Engineer: The target is a crAss001_48 related protein from Yersiniaceae: MMEPHVKRVVCEREELAKKCDALLIFLSGDVFLSLPKEKKDLLHEQYALMRDYLNILDRRLALESRN

The starting design is a 78-residue minibinder: SPQAEEHRAALRIAIRMLREWQSYLQQLLPELKVLLAEARRAGNGEDAAAYQQMVRETEKLLRDAAELLRELHAAARE

In silico complex, binder last:
């Protein structure tokens, strides 16, 4: 059984994962591919930040699930 | 041009998404600090070390997001 605060973190993690997936699809699209290199680099950096945040949530969930 | 406006619109969407995650990070930080304090009070050094590392990483992500937001705003105005 999941504590309410853990359930909130799971929901936040799932929502972030959906947004990460949406951005990844955009990074494969024609609009992205037509952007100048500098702008492409910024959006890749944004994706990296989102993944780092997702990793923090996953580590928090791992700690909360012990015992 | 239509292409330029399409690209600026995509960058504005990216700005909104990044602001949303920045908001989540701002909410996460105090929660991690509470967990850190609880782990310390319980004498759980392993959990305390993990939460302390997450606090440091979250603070770094907030700084990086603020910097990236400034760059995205500039790019969207071009």
């Amino acid at each position: 059984m999941m504590e309410p605060h853990v359930k909130r973190v799971v929901c936040e993690r799932e929502e972030l994962a959906k947004k990460c997936d949406a951005l990844l699809i955009f990074l494969s699209g024609d609009v992205f591919l037509s952007l100048p290199k500098e702008k492409k680099d910024l959006l890749h950096e944004q994706y990296a930040l989102m993944r780092d945040y997702l990793n923090i949530l996953d580590r928090r969930l791992a700690l909360e699930s012990r015992n | 041009s239509p292409q330029a406006e399409e690209h600026r619109a995509a960058l504005r969407i990216a700005i909104r998404m990044l602001r949303e995650w920045q908001s989540y990070l701002q909410q996460l930080l105090p929660e991690l600090k509470v967990l850190l304090a609880e782990a310390r009070r319980a004498g759980n050094g392993e959990d305390a070390a993990a939460y302390q590392q997450m606090v440091r990483e979250t603070e770094k992500l907030l700084r990086d997001a603020a910097e990236l937001l400034r760059e995205l705003h500039a790019a969207a105005r071009e």

Where do they meet?

Analyst: Two binder helices lie across a mostly helical site. Target L42, L49, M50, Y53 and I56 offer a hydrophobic surface, with charged residues such as K39, E45, R59 and R60 nearby. All structures and binding outcomes here are computational estimates, and none has been measured.

Engineer: The start is our reference. How does a round with E6I and E31R, both in helix 1, compare?

Analyst: It scores far below. Binder E6 touches target V31 and E31 forms a salt bridge with target R60, while neither replacement keeps a steady contact. Reversing the charge beside an arginine is a plausible cost, but the mutations are not separated.

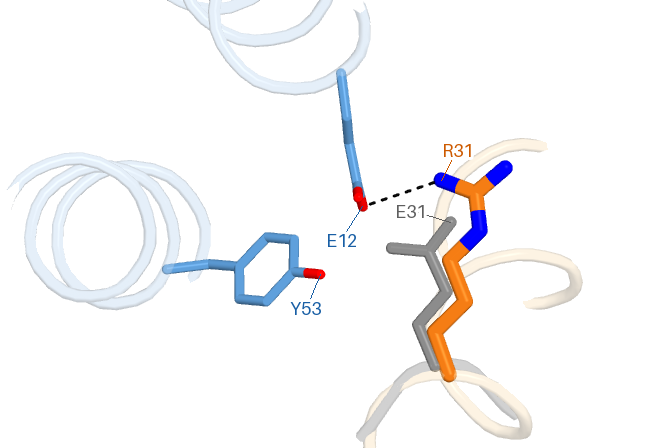
E31R near target E12 and Y53, with the old binder overlaid on the new pose, the old side chain gray, the new one orange and target residues blue. Throughout, dashed lines are the polar contacts of just the one model drawn; the text follows the consensus of the predictions, so the two can differ.

Engineer: What about L61Y, in helix 2?

Analyst: It is predicted to impair binding severely. The leucine rests against target D52 and Y53. The tyrosine instead meets target L42, Q46 and L49, hydrogen bonding to Q46, and the binder sits differently. The ring may be too bulky for the original fit.

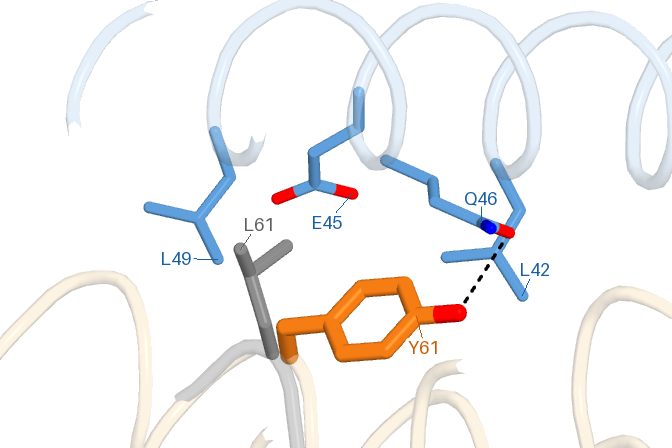
L61Y with target L42, E45, Q46 and L49, the old binder overlaid on the new pose.

Engineer: And Q26R, in helix 1?

Analyst: It scores about level, so the reference stays. Neither side chain steadily contacts the target, which probably explains why the added charge matters little.

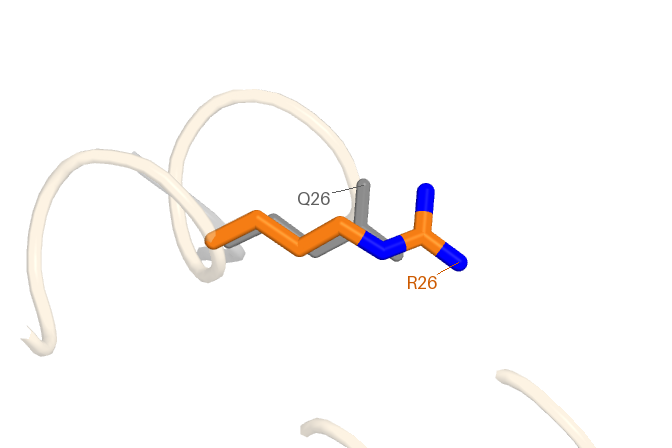
Q26R, with no target residue close enough to draw.

Engineer: How do E57V and E67R fare together in helix 2?

Analyst: They score above the start, and both carry forward in the new reference. Binder position 57 trades a salt bridge with target R59 for hydrophobic packing on I56. Position 67, previously without a steady partner, gains a salt bridge with target E45.

Elsewhere, binder M17, L18 and Y24 gain contacts with target M50, L49 and E12 respectively, though other contacts go, including binder E46's bridge to target R66. Either mutation could supply the benefit.

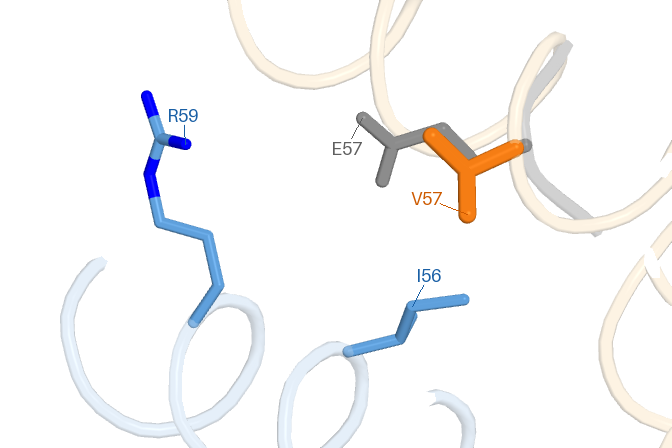
E57V with target I56 and R59.

Engineer: What does Y24I do in helix 1?

Analyst: It scores far below the new reference. The tyrosine lies against target E12, L16 and Y53, whereas isoleucine meets target K19 and M50 in an altered pose. A shorter, branched side chain apparently cannot replace the ring's broad face.

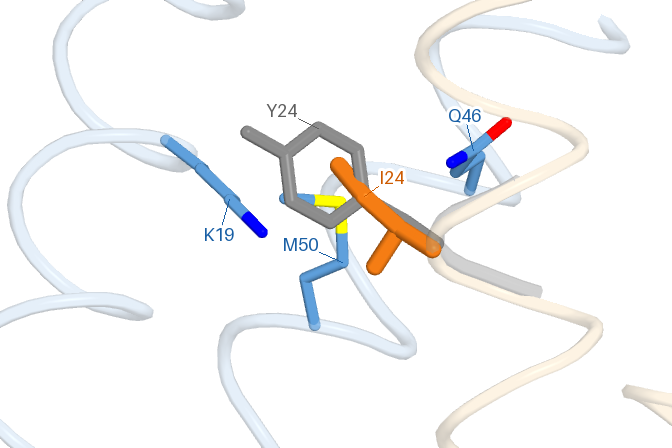
Y24I with target K19, Q46 and M50, the old binder overlaid on the new pose.

Engineer: And E31Y?

Analyst: This mutation is predicted to impair binding greatly. In the reference, the glutamate forms salt bridges with target R8 and R60. Tyrosine packs against target Y53 and R60 but offers no negative charge, and the packing recently gained along helix 1 disappears. That suggests charge pairing matters here.

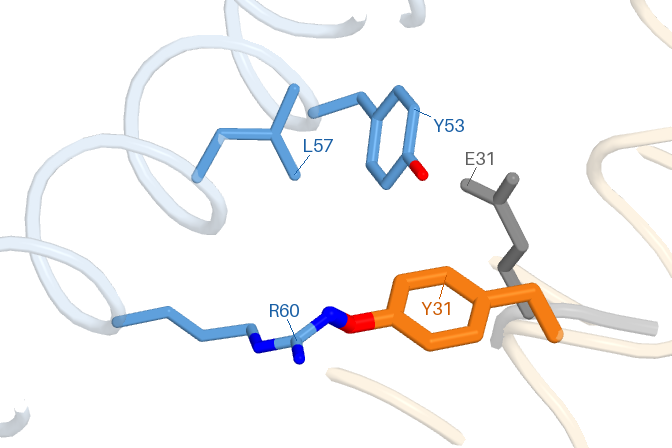
E31Y with target Y53, L57 and R60, the old binder overlaid on the new pose.

Engineer: How about L11F, in helix 1?

Analyst: Predicted binding is essentially unchanged, and leucine stays. Phenylalanine keeps the contacts with target K39 and L43 and adds L35, while binder E78 loses its bridge to target K39. There seems to be room for a ring, without a net benefit.

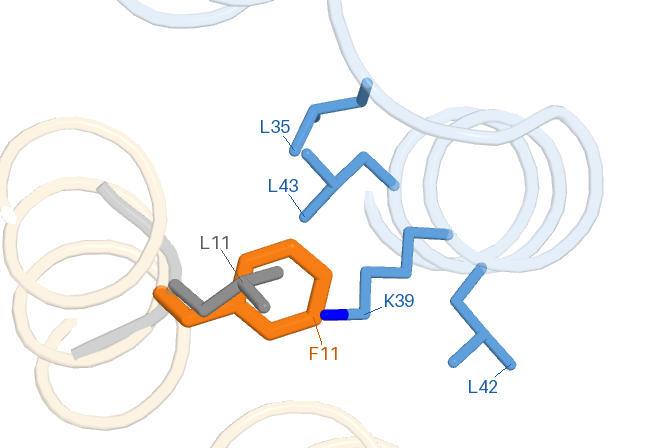
L11F with target L35, K39, L42 and L43.

Engineer: What happens with A14S in helix 1 and Y51N in helix 2?

Analyst: The pair scores far below the reference. Serine keeps alanine's backbone hydrogen bond to target Q46, but asparagine only grazes target L63, where the tyrosine packs. Binder L11 and L18 also lose contacts. Making either position more polar could be responsible.

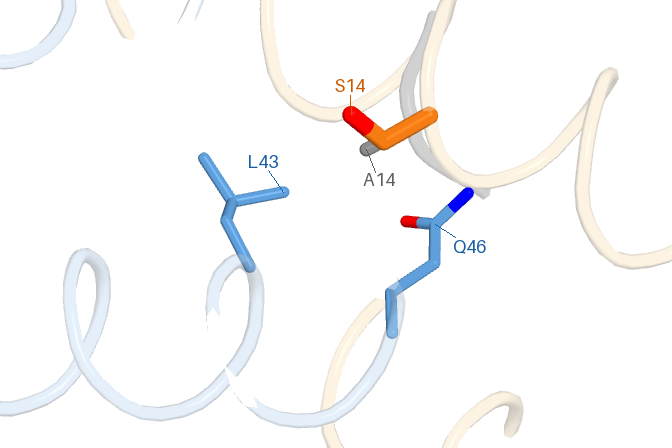
A14S with target L43 and Q46.

Engineer: And H7F in helix 1, with D64E in helix 2?

Analyst: Together they are predicted to impair binding. The histidine hydrogen bonds to target S34 and leans on L35. Phenylalanine touches target V31, S34 and L35 but cannot make that bond. Either acid at binder position 64 merely brushes target L49, so the lost bond is the likelier cause, though it is not isolated.

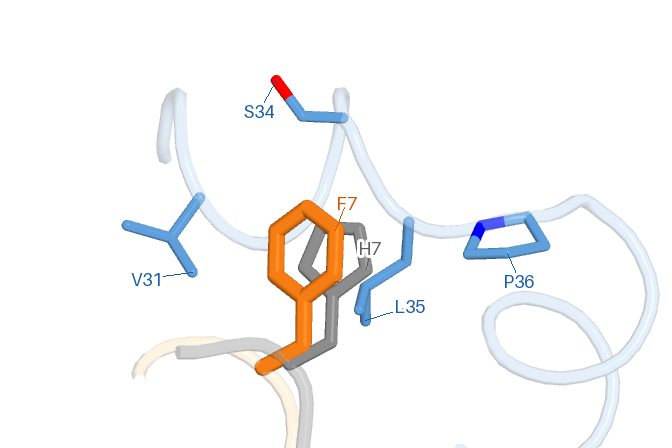
H7F with target V31, S34, L35 and P36.

Engineer: What about H7Y alone?

Analyst: It scores below the reference. Tyrosine lies against target L35, P36 and K39 without bonding to S34. Its hydroxyl may be poorly placed to stand in for histidine's ring nitrogen.

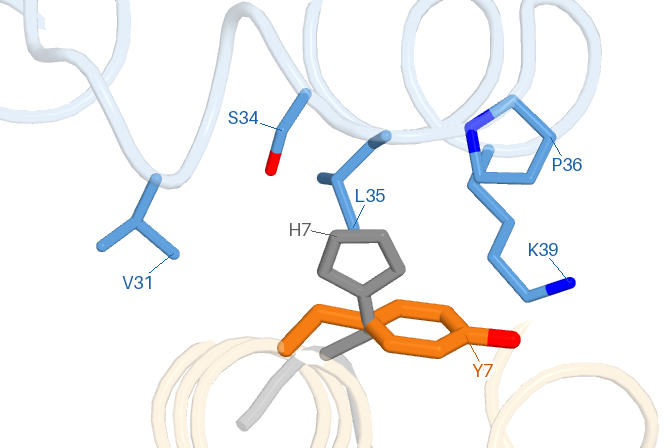
H7Y with target V31, S34, L35, P36 and K39.

Engineer: How does Q3M fare, near the beginning of helix 1?

Analyst: It roughly ties with the reference and is not kept. Both side chains only skim target S34, so a more hydrophobic one probably has little to bury.

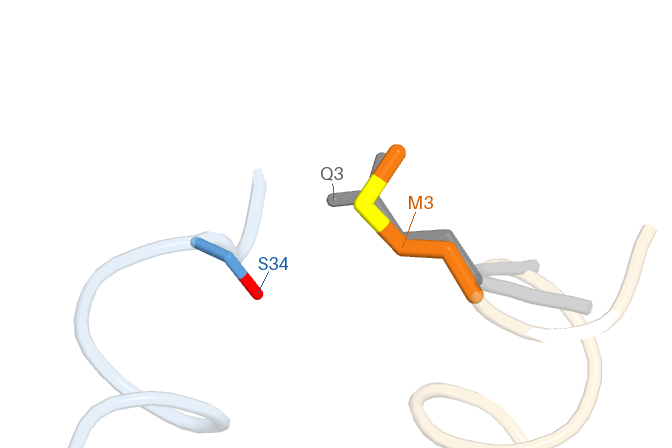
Q3M with target S34.

Engineer: And L35R, toward that helix's other end?

Analyst: It scores about the same, so leucine remains. The leucine packs against target R60 and E64. Arginine adds a salt bridge with target E64 and a hydrogen bond to H5, but brings its positive charge near target R60. Attraction and repulsion may cancel.

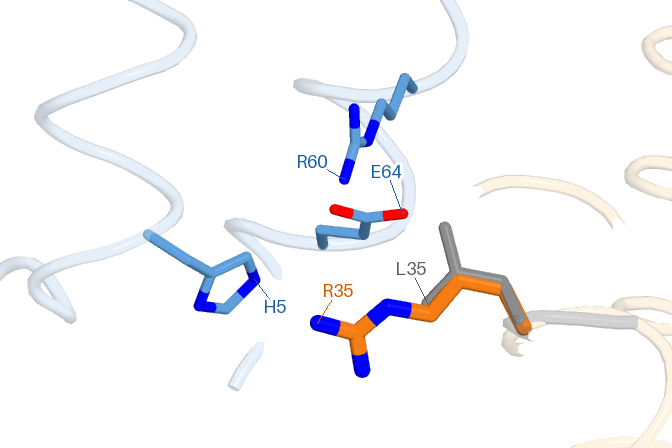
Binder L35R with target H5, R60 and E64.

Engineer: What comes of L72H, in helix 2?

Analyst: Little change is predicted, and it is not carried forward. Histidine keeps leucine's contact with target L42, adds L43 and hydrogen bonds to Q46. Losses elsewhere, including binder L68 against target L42 and binder E78's bridge to target K39, may offset that.

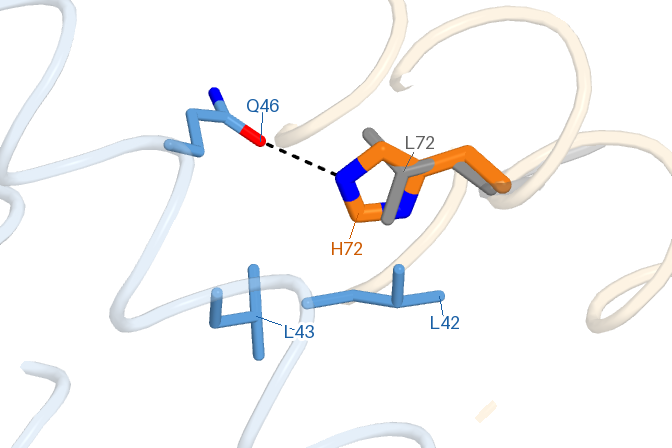
L72H with target L42, L43 and Q46.

Engineer: How does a round with H7M and R67N turn out?

Analyst: It scores far below the reference. Methionine touches target L35 and K39 but gives up the bond to S34, while asparagine loses the salt bridge with target E45. Both mutations remove a polar pairing, and their shares of the cost are unknown.

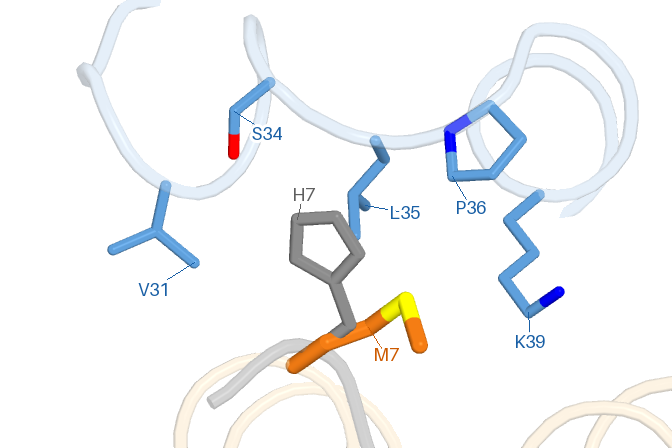
H7M with target V31, S34, L35, P36 and K39.

Engineer: What about Y24K?

Analyst: It is predicted to impair binding sharply. The variant cannot be placed reliably on the target, so its contacts offer no explanation. As with isoleucine, losing the ring that rests on target E12, L16 and Y53 may be the problem.

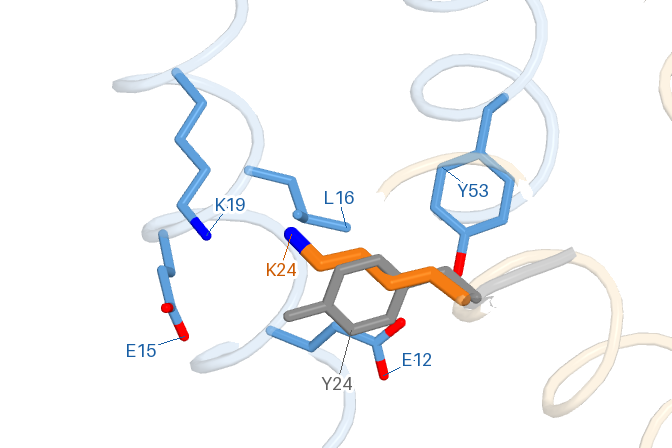
Y24K overlaid on the earlier design's pose, with target E12, E15, L16, K19 and Y53.

Engineer: And H7W?

Analyst: It scores on a par with the reference, which keeps histidine. Tryptophan preserves the hydrogen bond to target S34 while packing against S34, L35 and P36. Since the aromatic variants lacking that bond score lower, it appears to matter more than ring size.

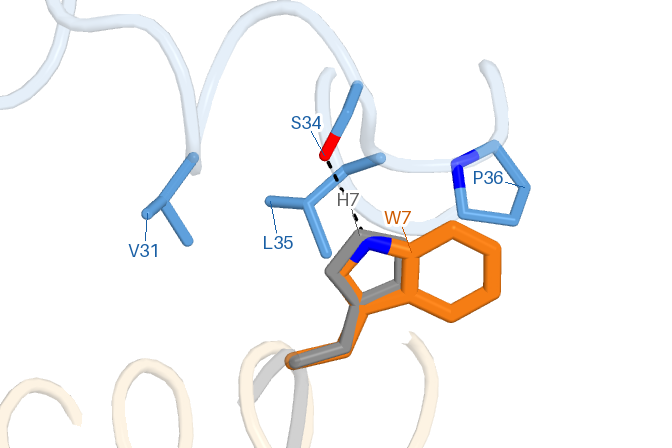
H7W with target V31, S34, L35 and P36.

Engineer: What do H7D and L11V do together?

Analyst: They score far below the reference. Aspartate touches target L35 without bonding to S34, and valine keeps target K39 but no longer reaches L43. Binder E6, A10 and M17 lose packing too. Either shorter side chain might loosen this stretch of helix 1.

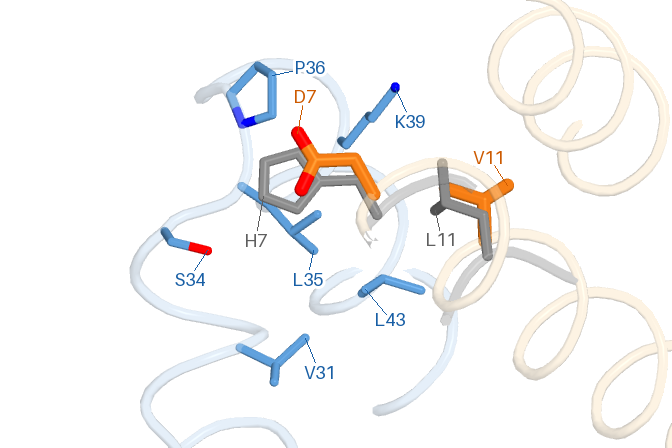
H7D and L11V with target V31, S34, L35, P36, K39 and L43.

Engineer: How about W21V, in helix 1?

Analyst: It is predicted to improve binding and becomes the reference. Tryptophan spans target L16, K19, M50 and Y53, while valine keeps just M50 and Y53. Binder Y24 also lets go of target E12 and L16. However, binder L28, M54 and L61 gain packing on target L57, R60 and Y53 respectively. Removing bulk may let both helices settle more snugly.

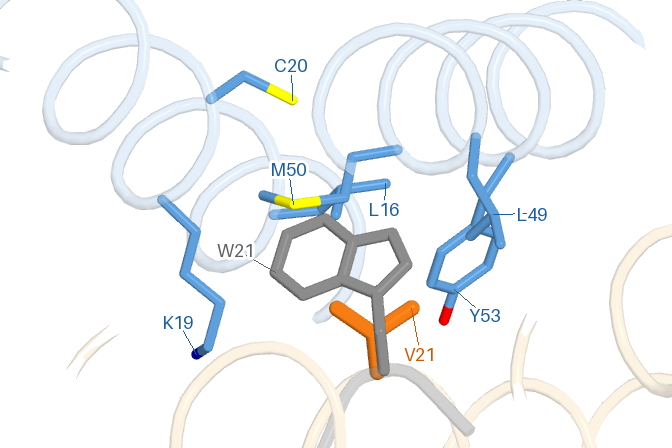
W21V with target L16, K19, C20, L49, M50 and Y53.

Engineer: Which design is best overall?

Analyst: The one carrying W21V, E57V and E67R, which scores far above the start and has a confidently predicted interface: SPQAEEHRAALRIAIRMLREVQSYLQQLLPELKVLLAEARRAGNGEDAAAYQQMVRVTEKLLRDAARLLRELHAAARE

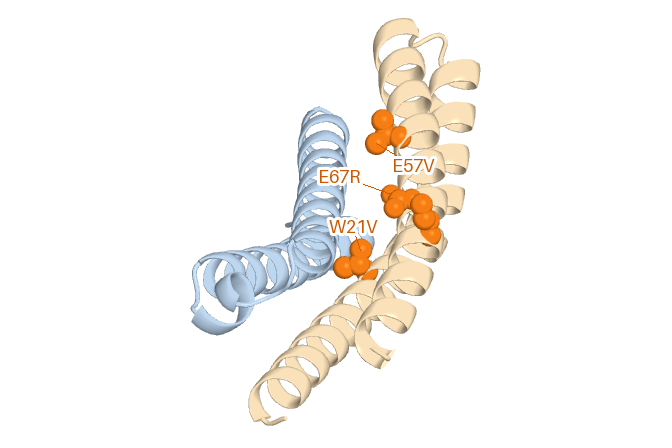
The final complex, with the target pale blue, the binder pale orange and side chains that differ from the start as orange spheres.

Engineer: What does this target want from a binder?

Analyst: The predictions favor a closely fitted hydrophobic center: compact V21 against target M50 and Y53, aromatic Y24 against target Y53, and L61 against target L49, D52 and Y53. Binder V57 on target I56 and R67 opposite target E45 are favored as a pair.

Around that center, they favor an acid at binder position 31 facing target R8 and R60, histidine or tryptophan at 7 bonding to target S34, and leucine or phenylalanine at 11 reaching target L43. Keeping binder A14 and Y51 is prudent, although they change only together.

They disfavor isoleucine or lysine at binder position 24, tyrosine at 61, and losing the polar pairings at 7 and 31. Extra contacts alone, as at binder positions 11, 35 and 72, bring no predicted gain.